User: The target is a WXG100 family type VII secretion target from Streptomycetaceae.

Target sequence: MTVSVTPDWLRQRGGDCDRLTERWTAQRSPGLAACDALESASQGWEFRGSLDQLADRWRALSELVERRTSEVGDKFRDTAGNWDHHEHGIRDFFHGLFN

Starting binder: SVIKEVQEAFKPFYKLFVQLSKKVKEAVELNPENADEIRSRHSDLRSEVEKAESLVEEAAKLDAAEEAAS

Folding the sequences together gives this model.
Amino acid sequence: MTVSVTPDWLRQRGGDCDRLTERWTAQRSPGLAACDALESASQGWEFRGSLDQLADRWRALSELVERRTSEVGDKFRDTAGNWDHHEHGIRDFFHGLFN
Amino acid sequence: SVIKEVQEAFKPFYKLFVQLSKKVKEAVELNPENADEIRSRHSDLRSEVEKAESLVEEAAKLDAAEEAAS
């Protein structure tokens, strides 16, 4: 099965990355709020320390996803813009993305 | 890749969530008078974790679709 890699195809992939970034961004606050609610309800319980650890990882995960998927989306669009002017753009981009 | 990096970051987070869930279960069994509120908040948290897992799975489908299209 053959798919043409075109500037339009690359821009669509950038849009897919943007939608993923938006969904992760929308998830960040509700997830942290759920951690906080359980922590507040569990005053004096031994598992609160594990909950602090989980919240820290949730925050770190959200920040990683928001930053990196946004960067990949931008790279797809930059590659689409450069494609007509650069012999190596699309091959190099995919090599770096998946290696 | 970025998508694989996200998956690898999610794994230790999910392991911590599973460990927490075990501790919550043990705690509410020992103290049933406070258990309903704790179960409810834990259920809310589980729902948010499952949404995050869904997003990781969707990211993996984008990688798979990209590879299959090559």
């Amino acid at each position: 099965m053959t798919v043409s890699v075109t500037p339009d195809w690359l821009r669509q992939r950038g849009g897919d990355c943007d939608r993923l970034t938006e969904r992760w961004t929308a998830q960040r606050s509700p997830g942290l709020a759920a951690c906080d609610a359980l922590e507040s309800a569990s005053q004096g319980w031994e598992f609160r320390g594990s909950l602090d650890q989980l919240a820290d990882r949730w925050r770190a995960l959200s920040e990683l996803v928001e930053r990196r998927t946004s960067e990949v989306g931008d790279k797809f669009r930059d590659t689409a813009g450069n494609w007509d002017h650069h012999e190596h753009g699309i091959r190099d981009f995919f090599h770096g993305l998946f290696n | 890749s970025v998508i694989k990096e996200v998956q690898e970051a999610f794994k230790p987070f999910y392991k911590l969530f599973v460990q927490l869930s075990k501790k919550v279960k043990e705690a509410v069994e020992l103290n049933p008078e406070n258990a309903d509120e704790i179960r409810s908040r834990h259920s809310d948290l589980r729902s948010e974790v499952e949404k995050a897992e869904s997003l990781v799975e969707e990211a993996a489908k984008l990688d798979a679709a990209e590879e299959a299209a090559s």

Model: All structures and outcomes here come from computational predictions, not measurements.

User: The first candidate pairs Val28→Met with Ala69→Trp. Val28 only grazes the target's Trp45, and Ala69 has no steady contact. What happens?

Model: Predicted affinity is essentially unchanged, so neither substitution is kept. Met28 still only brushes Trp45, while Trp69 reaches the target's Val3, Val5 and Phe94. Extra contact at the binder's tail need not mean a better interface.

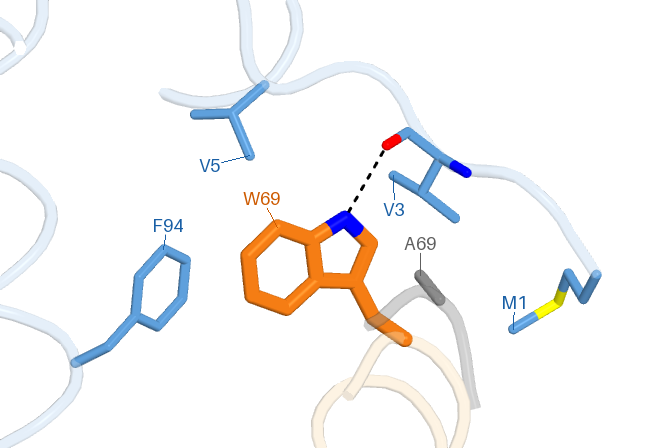
Ala69→Trp beside target Met1, Val3, Val5 and Phe94, with the old side chain gray, the new one orange and target residues blue. Each close-up shows one of several predicted models, with close polar atoms joined by dashes; the discussion ignores those that don't recur across predictions.

User: What about Leu55→Tyr? This leucine, on the binder's second helix, lies against the target's Arg23 and Trp24.

Model: It is predicted to be harmless but no help, and Leu55 stays. Tyrosine keeps both contacts and adds the target's Leu20 and Gln27, so there seems to be room for a ring but no reward.

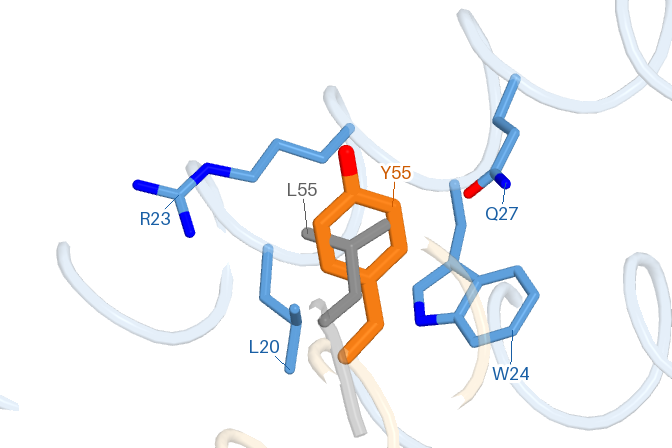
Leu55→Tyr with target Leu20, Arg23, Trp24 and Gln27.

User: And Ser1→Tyr with Glu37→Leu? Ser1 has no lasting contact, and Glu37 rests on the target's Ala41.

Model: This candidate is expected to be a weaker binder and is dropped. Tyr1 finds no steady partner, and Leu37 touches the same alanine. The contacts don't explain the loss or show which substitution causes it.

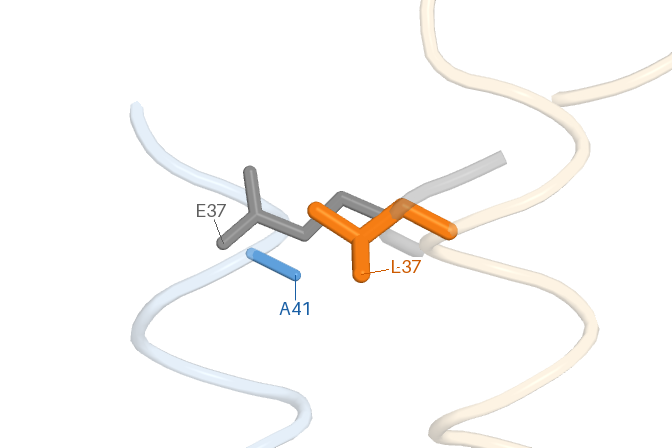
Glu37→Leu beside target Ala41.

User: Next come Gln19→Lys and Ile38→Leu. Gln19, on the first helix, has no steady contact, while Ile38, on the second, touches the target's Trp45.

Model: The pair gives a predicted gain and enters the parent sequence. Leu38 trades Trp45 for the target's Ala41, Ser42 and Phe47. Lys19 makes no steady contact, but the binder's nearby Lys23 gains a salt bridge to target Glu46. Repacking or the added charge could be responsible, and neither substitution can take the credit alone.

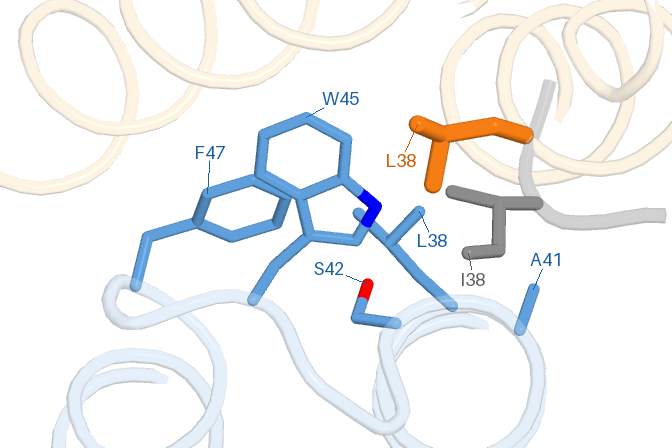
Ile38→Leu among target Leu38, Ala41, Ser42, Trp45 and Phe47.

User: How does Glu66→Ala fare? The glutamate, near the end of the second helix, lies against the target's Val72.

Model: Predicted affinity increases, and Ala66 is carried forward. It sits against the target's Lys75 and Phe76, while the binder's Ile3 gains contact with target Arg68 and Val72. Removing a charged side chain from beside a hydrophobic valine may let this end of the binder settle more comfortably.

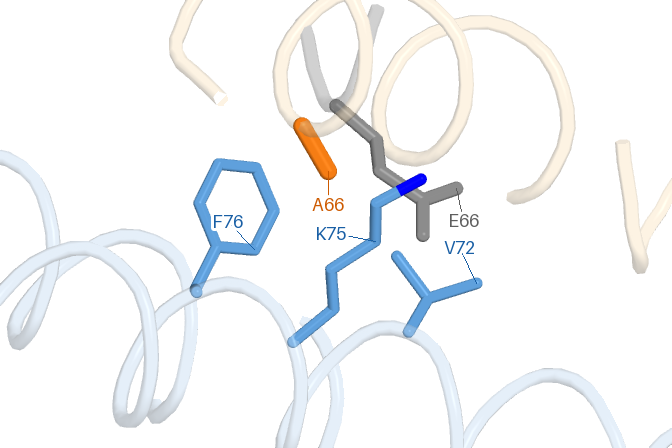
Glu66→Ala near target Val72, Lys75 and Phe76.

User: Consider Ile3→Phe with Glu37→Asn. Ile3 now meets the target's Arg68 and Val72, and Glu37 still touches its Ala41.

Model: The prediction hardly moves, so the parent sequence stands. Phe3 keeps Arg68 but loses Val72, and Asn37 only skims Ala41. Neither weakened contact looks essential, although the two substitutions could mask each other.

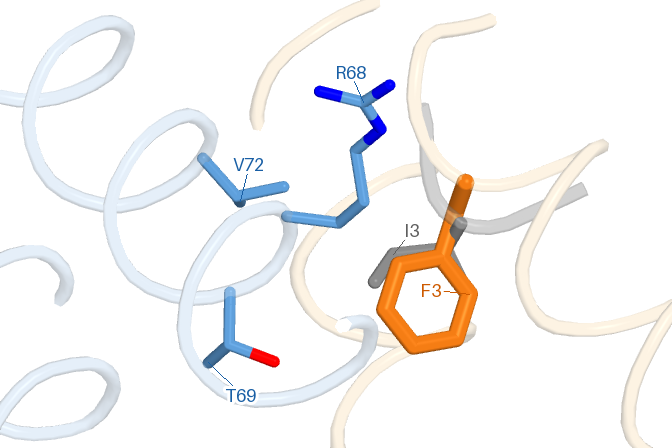
Ile3→Phe with target Arg68, Thr69 and Val72.

User: What of Glu5→Tyr with Arg41→Glu? Glu5 touches the target's Leu64 and forms a salt bridge with its Arg68. The binder's Arg41 lies across target Ala37 and Leu38.

Model: Together they are predicted to be harmful, and both are discarded. Tyr5 leans on Arg68 but gives up the salt bridge and Leu64. Glu41 keeps the arginine's contacts and adds target Ala41. The lost ion pair is a plausible cause, but so is the charge reversal at binder position 41.

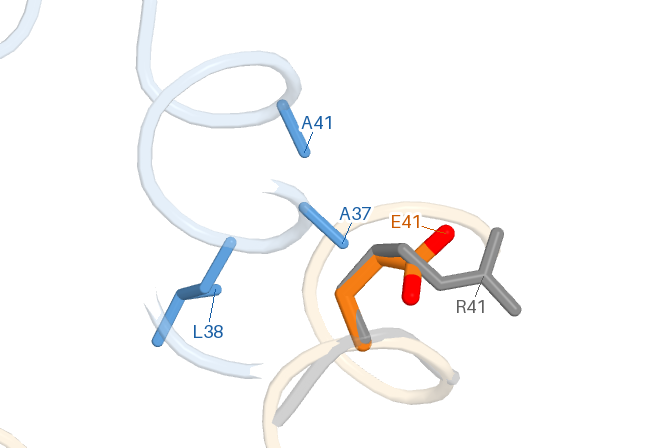
Arg41→Glu with target Ala37, Leu38 and Ala41.

User: And Arg41→Lys alone, starting from those same contacts with the target's Ala37 and Leu38?

Model: Predicted affinity holds steady, and arginine stays. Lysine touches the same two residues, probably because it also offers a long hydrocarbon stem with a positive tip.

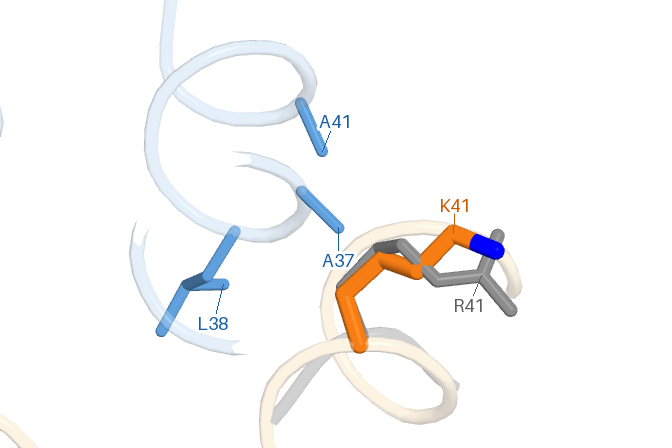
Arg41→Lys with target Ala37, Leu38 and Ala41.

User: What does Leu38→Met do? In the current parent sequence, this leucine's steady partner is the target's Ala41.

Model: There is neither a predicted gain nor a loss, so it is not adopted. Methionine shifts to the target's Ser42 and Trp45, apparently exchanging one small patch for an equivalent one.

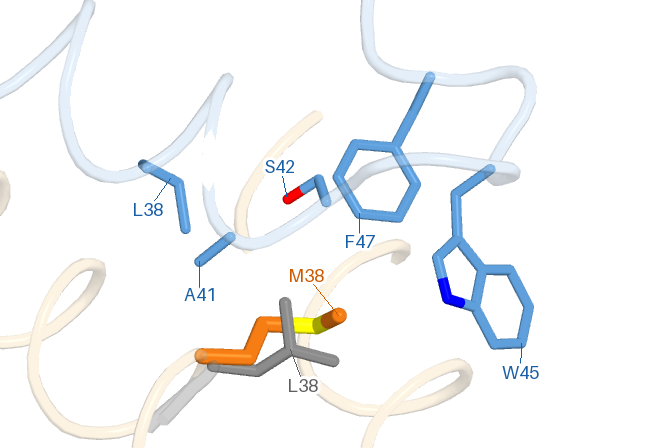
Leu38→Met among target Leu38, Ala41, Ser42, Trp45 and Phe47.

User: Another candidate combines Leu38→Ile and Leu55→Asn. The binder's Leu38 touches target Ala41, and Leu55 now covers target Leu20, Arg23 and Trp24.

Model: It is expected to bind about as well as the parent sequence, which is retained. Ile38 keeps Ala41. Asn55 touches Leu20 and Trp24 and hydrogen-bonds to the target's Arg23 and Gln27, perhaps making up for lost hydrophobic surface. Restoring isoleucine without a predicted cost also casts doubt on leucine as the source of the earlier gain.

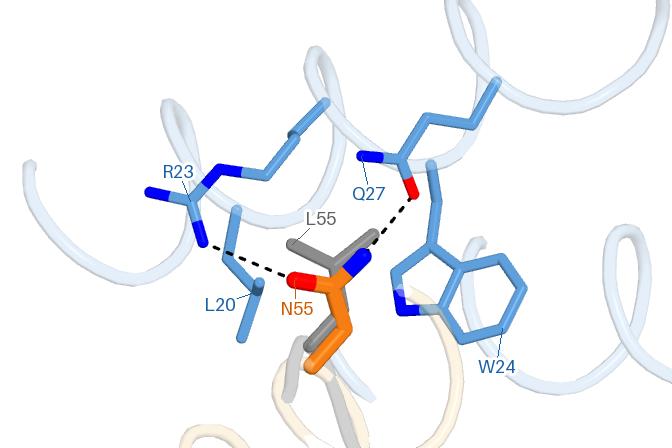
Leu55→Asn with target Leu20, Arg23, Trp24 and Gln27.

User: How about Leu38→Gln, replacing the leucine that rests on the target's Ala41?

Model: The substitution is predicted to be neutral and is left out. Glutamine keeps Ala41 and hydrogen-bonds to the target's Ser42. This position seems to accept both polar and hydrophobic side chains.

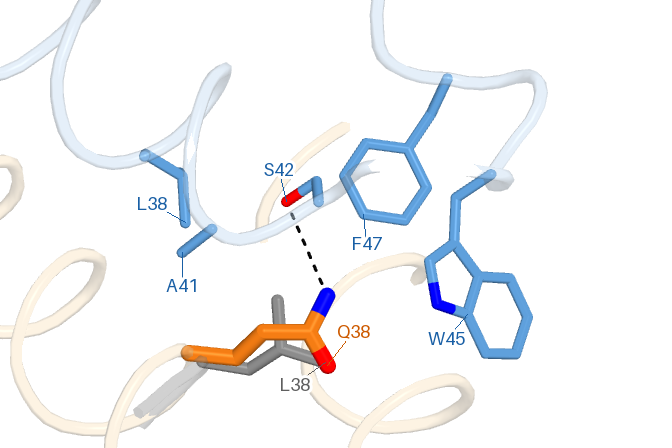
Leu38→Gln among target Leu38, Ala41, Ser42, Trp45 and Phe47.

User: Now Phe13→Leu. This first-helix ring nestles among the target's Leu54, Arg57, Trp58 and Leu61.

Model: No real change in affinity is predicted, and Phe13 remains. Leucine reaches the same residues, though the binder's Phe17 loses target Leu54. A sizeable hydrophobic side chain appears sufficient here, even without a ring.

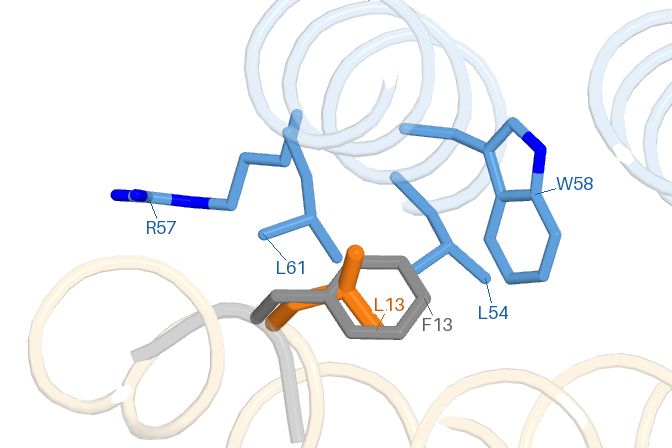
Phe13→Leu with target Leu54, Arg57, Trp58 and Leu61.

User: What follows from Ala66→Gly? The alanine contacts the target's Lys75 and Phe76.

Model: It is predicted to be harmless, with no gain to displace alanine. Glycine has only a faint contact with Phe76, and the binder's Leu62 and Ala65 lose that ring too. The earlier predicted gain therefore probably owes more to removing glutamate than to alanine's own contacts.

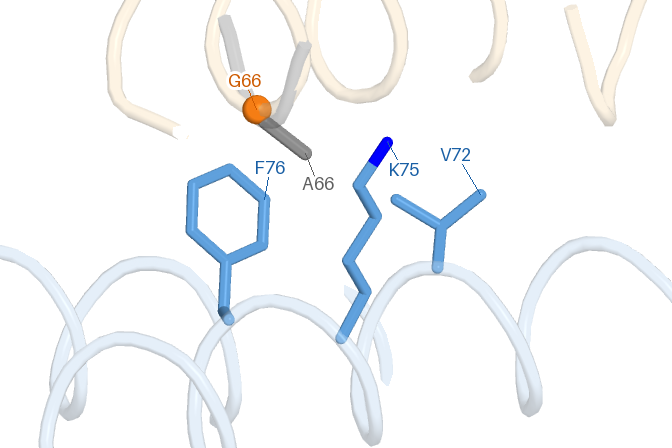
Ala66→Gly near target Val72, Lys75 and Phe76.

User: And Val6→Ser? The valine, early in the first helix, meets the target's Leu64, Val65 and Arg68.

Model: Predicted affinity stays about level, and valine is kept. Serine holds on to Val65 alone. The contacts don't explain why shedding the others costs so little.

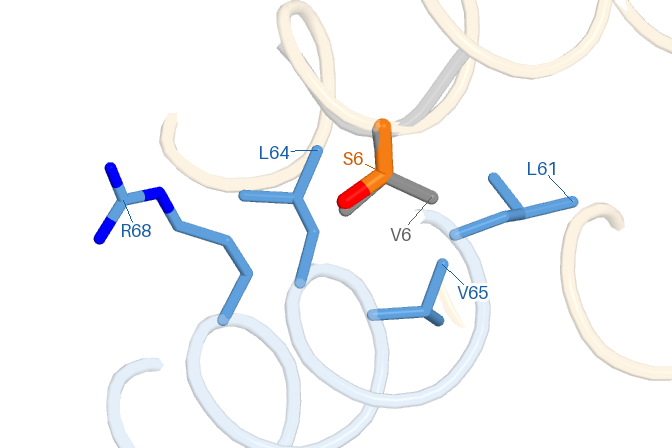
Val6→Ser with target Leu61, Leu64, Val65 and Arg68.

User: What about Leu45→Trp? This second-helix leucine faces the target's Ala34, Cys35 and Leu54.

Model: The candidate is expected to be neither a stronger nor a weaker binder, so Leu45 stays. Tryptophan adds the target's Leu38 and Leu51 and a hydrogen bond to its Gly31 backbone. However, the binder's Phe13 loses target Leu61, and Phe17 loses target Leu54. The bulky ring may gain contact at its neighbors' expense.

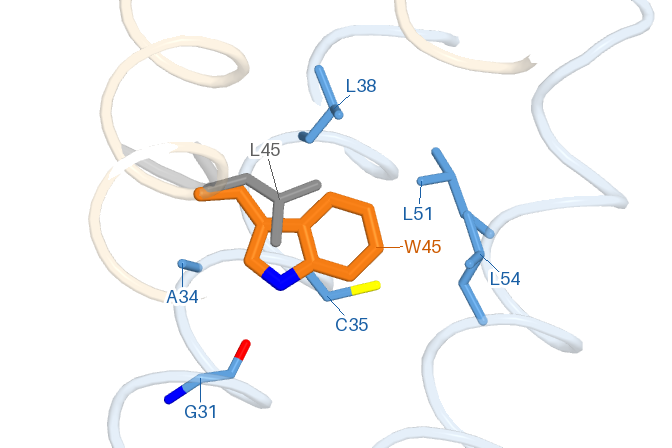
Leu45→Trp with target Gly31, Ala34, Cys35, Leu38, Leu51 and Leu54.

User: How does Leu55→Lys turn out? The leucine lies on the target's Leu20, Arg23 and Trp24.

Model: It is predicted to be helpful and joins the parent sequence. Lysine keeps those contacts and hydrogen-bonds to the target's Gln27, despite bringing a positive charge close to Arg23. Its long stem may preserve leucine's packing while its tip adds a polar bond. Tyrosine offers packing without that bond, and asparagine the bond with less hydrophobic surface, so the combination may be what matters.

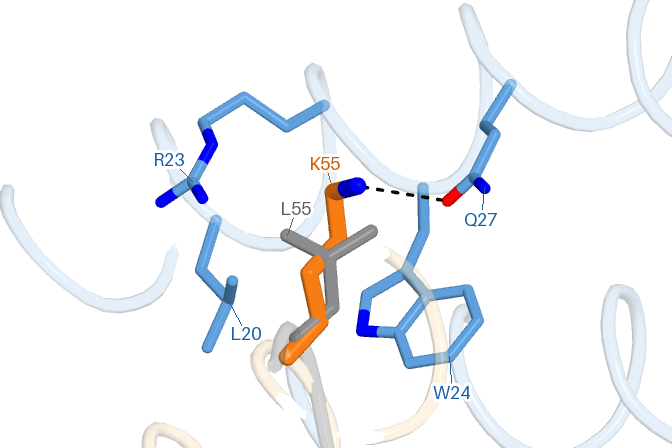
Leu55→Lys with target Leu20, Arg23, Trp24 and Gln27.

User: Which design is best overall?

Model: The one carrying Gln19→Lys, Ile38→Leu, Leu55→Lys and Glu66→Ala. It is expected to be a far stronger binder than the start, and its interface is modelled with confidence.

Final binder: SVIKEVQEAFKPFYKLFVKLSKKVKEAVELNPENADELRSRHSDLRSEVEKAESKVEEAAKLDAAAEAAS

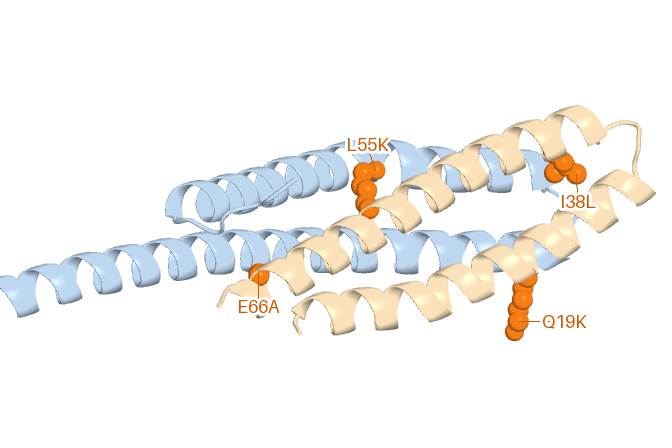
The whole final complex, with the target pale blue, the binder pale orange and side chains that differ from the start as orange spheres.

User: What does this target want from a binder?

Model: The predictions favor two helices covering a long, largely hydrophobic face. On the first, binder Phe10, Phe13, Phe17, Leu20, Val24 and Ala27 follow the target from Leu61 through Leu54 to Phe47 and Trp45. On the second, Leu45 meets target Ala34 and Leu54, and Ala52 and Val56 meet Trp24. Most of these are inferred from contacts alone, though leucine suffices at position 13 and tryptophan adds nothing at 45.

Around that core, the predictions favor a long side chain with a hydrogen-bonding tip at binder position 55, and a small, uncharged one at 66. Positions 6 and 38 look tolerant, and 41 accepts arginine or lysine. Lys19 is worth retaining, though its own contribution is unresolved. So are the binder's Glu5 and Glu58, which form salt bridges with target Arg68 and Arg23.

The predictions argue against glutamate at 66, Tyr1 together with Leu37, and Tyr5 together with Glu41. They also give no reason to add bulky rings simply to touch more of the target.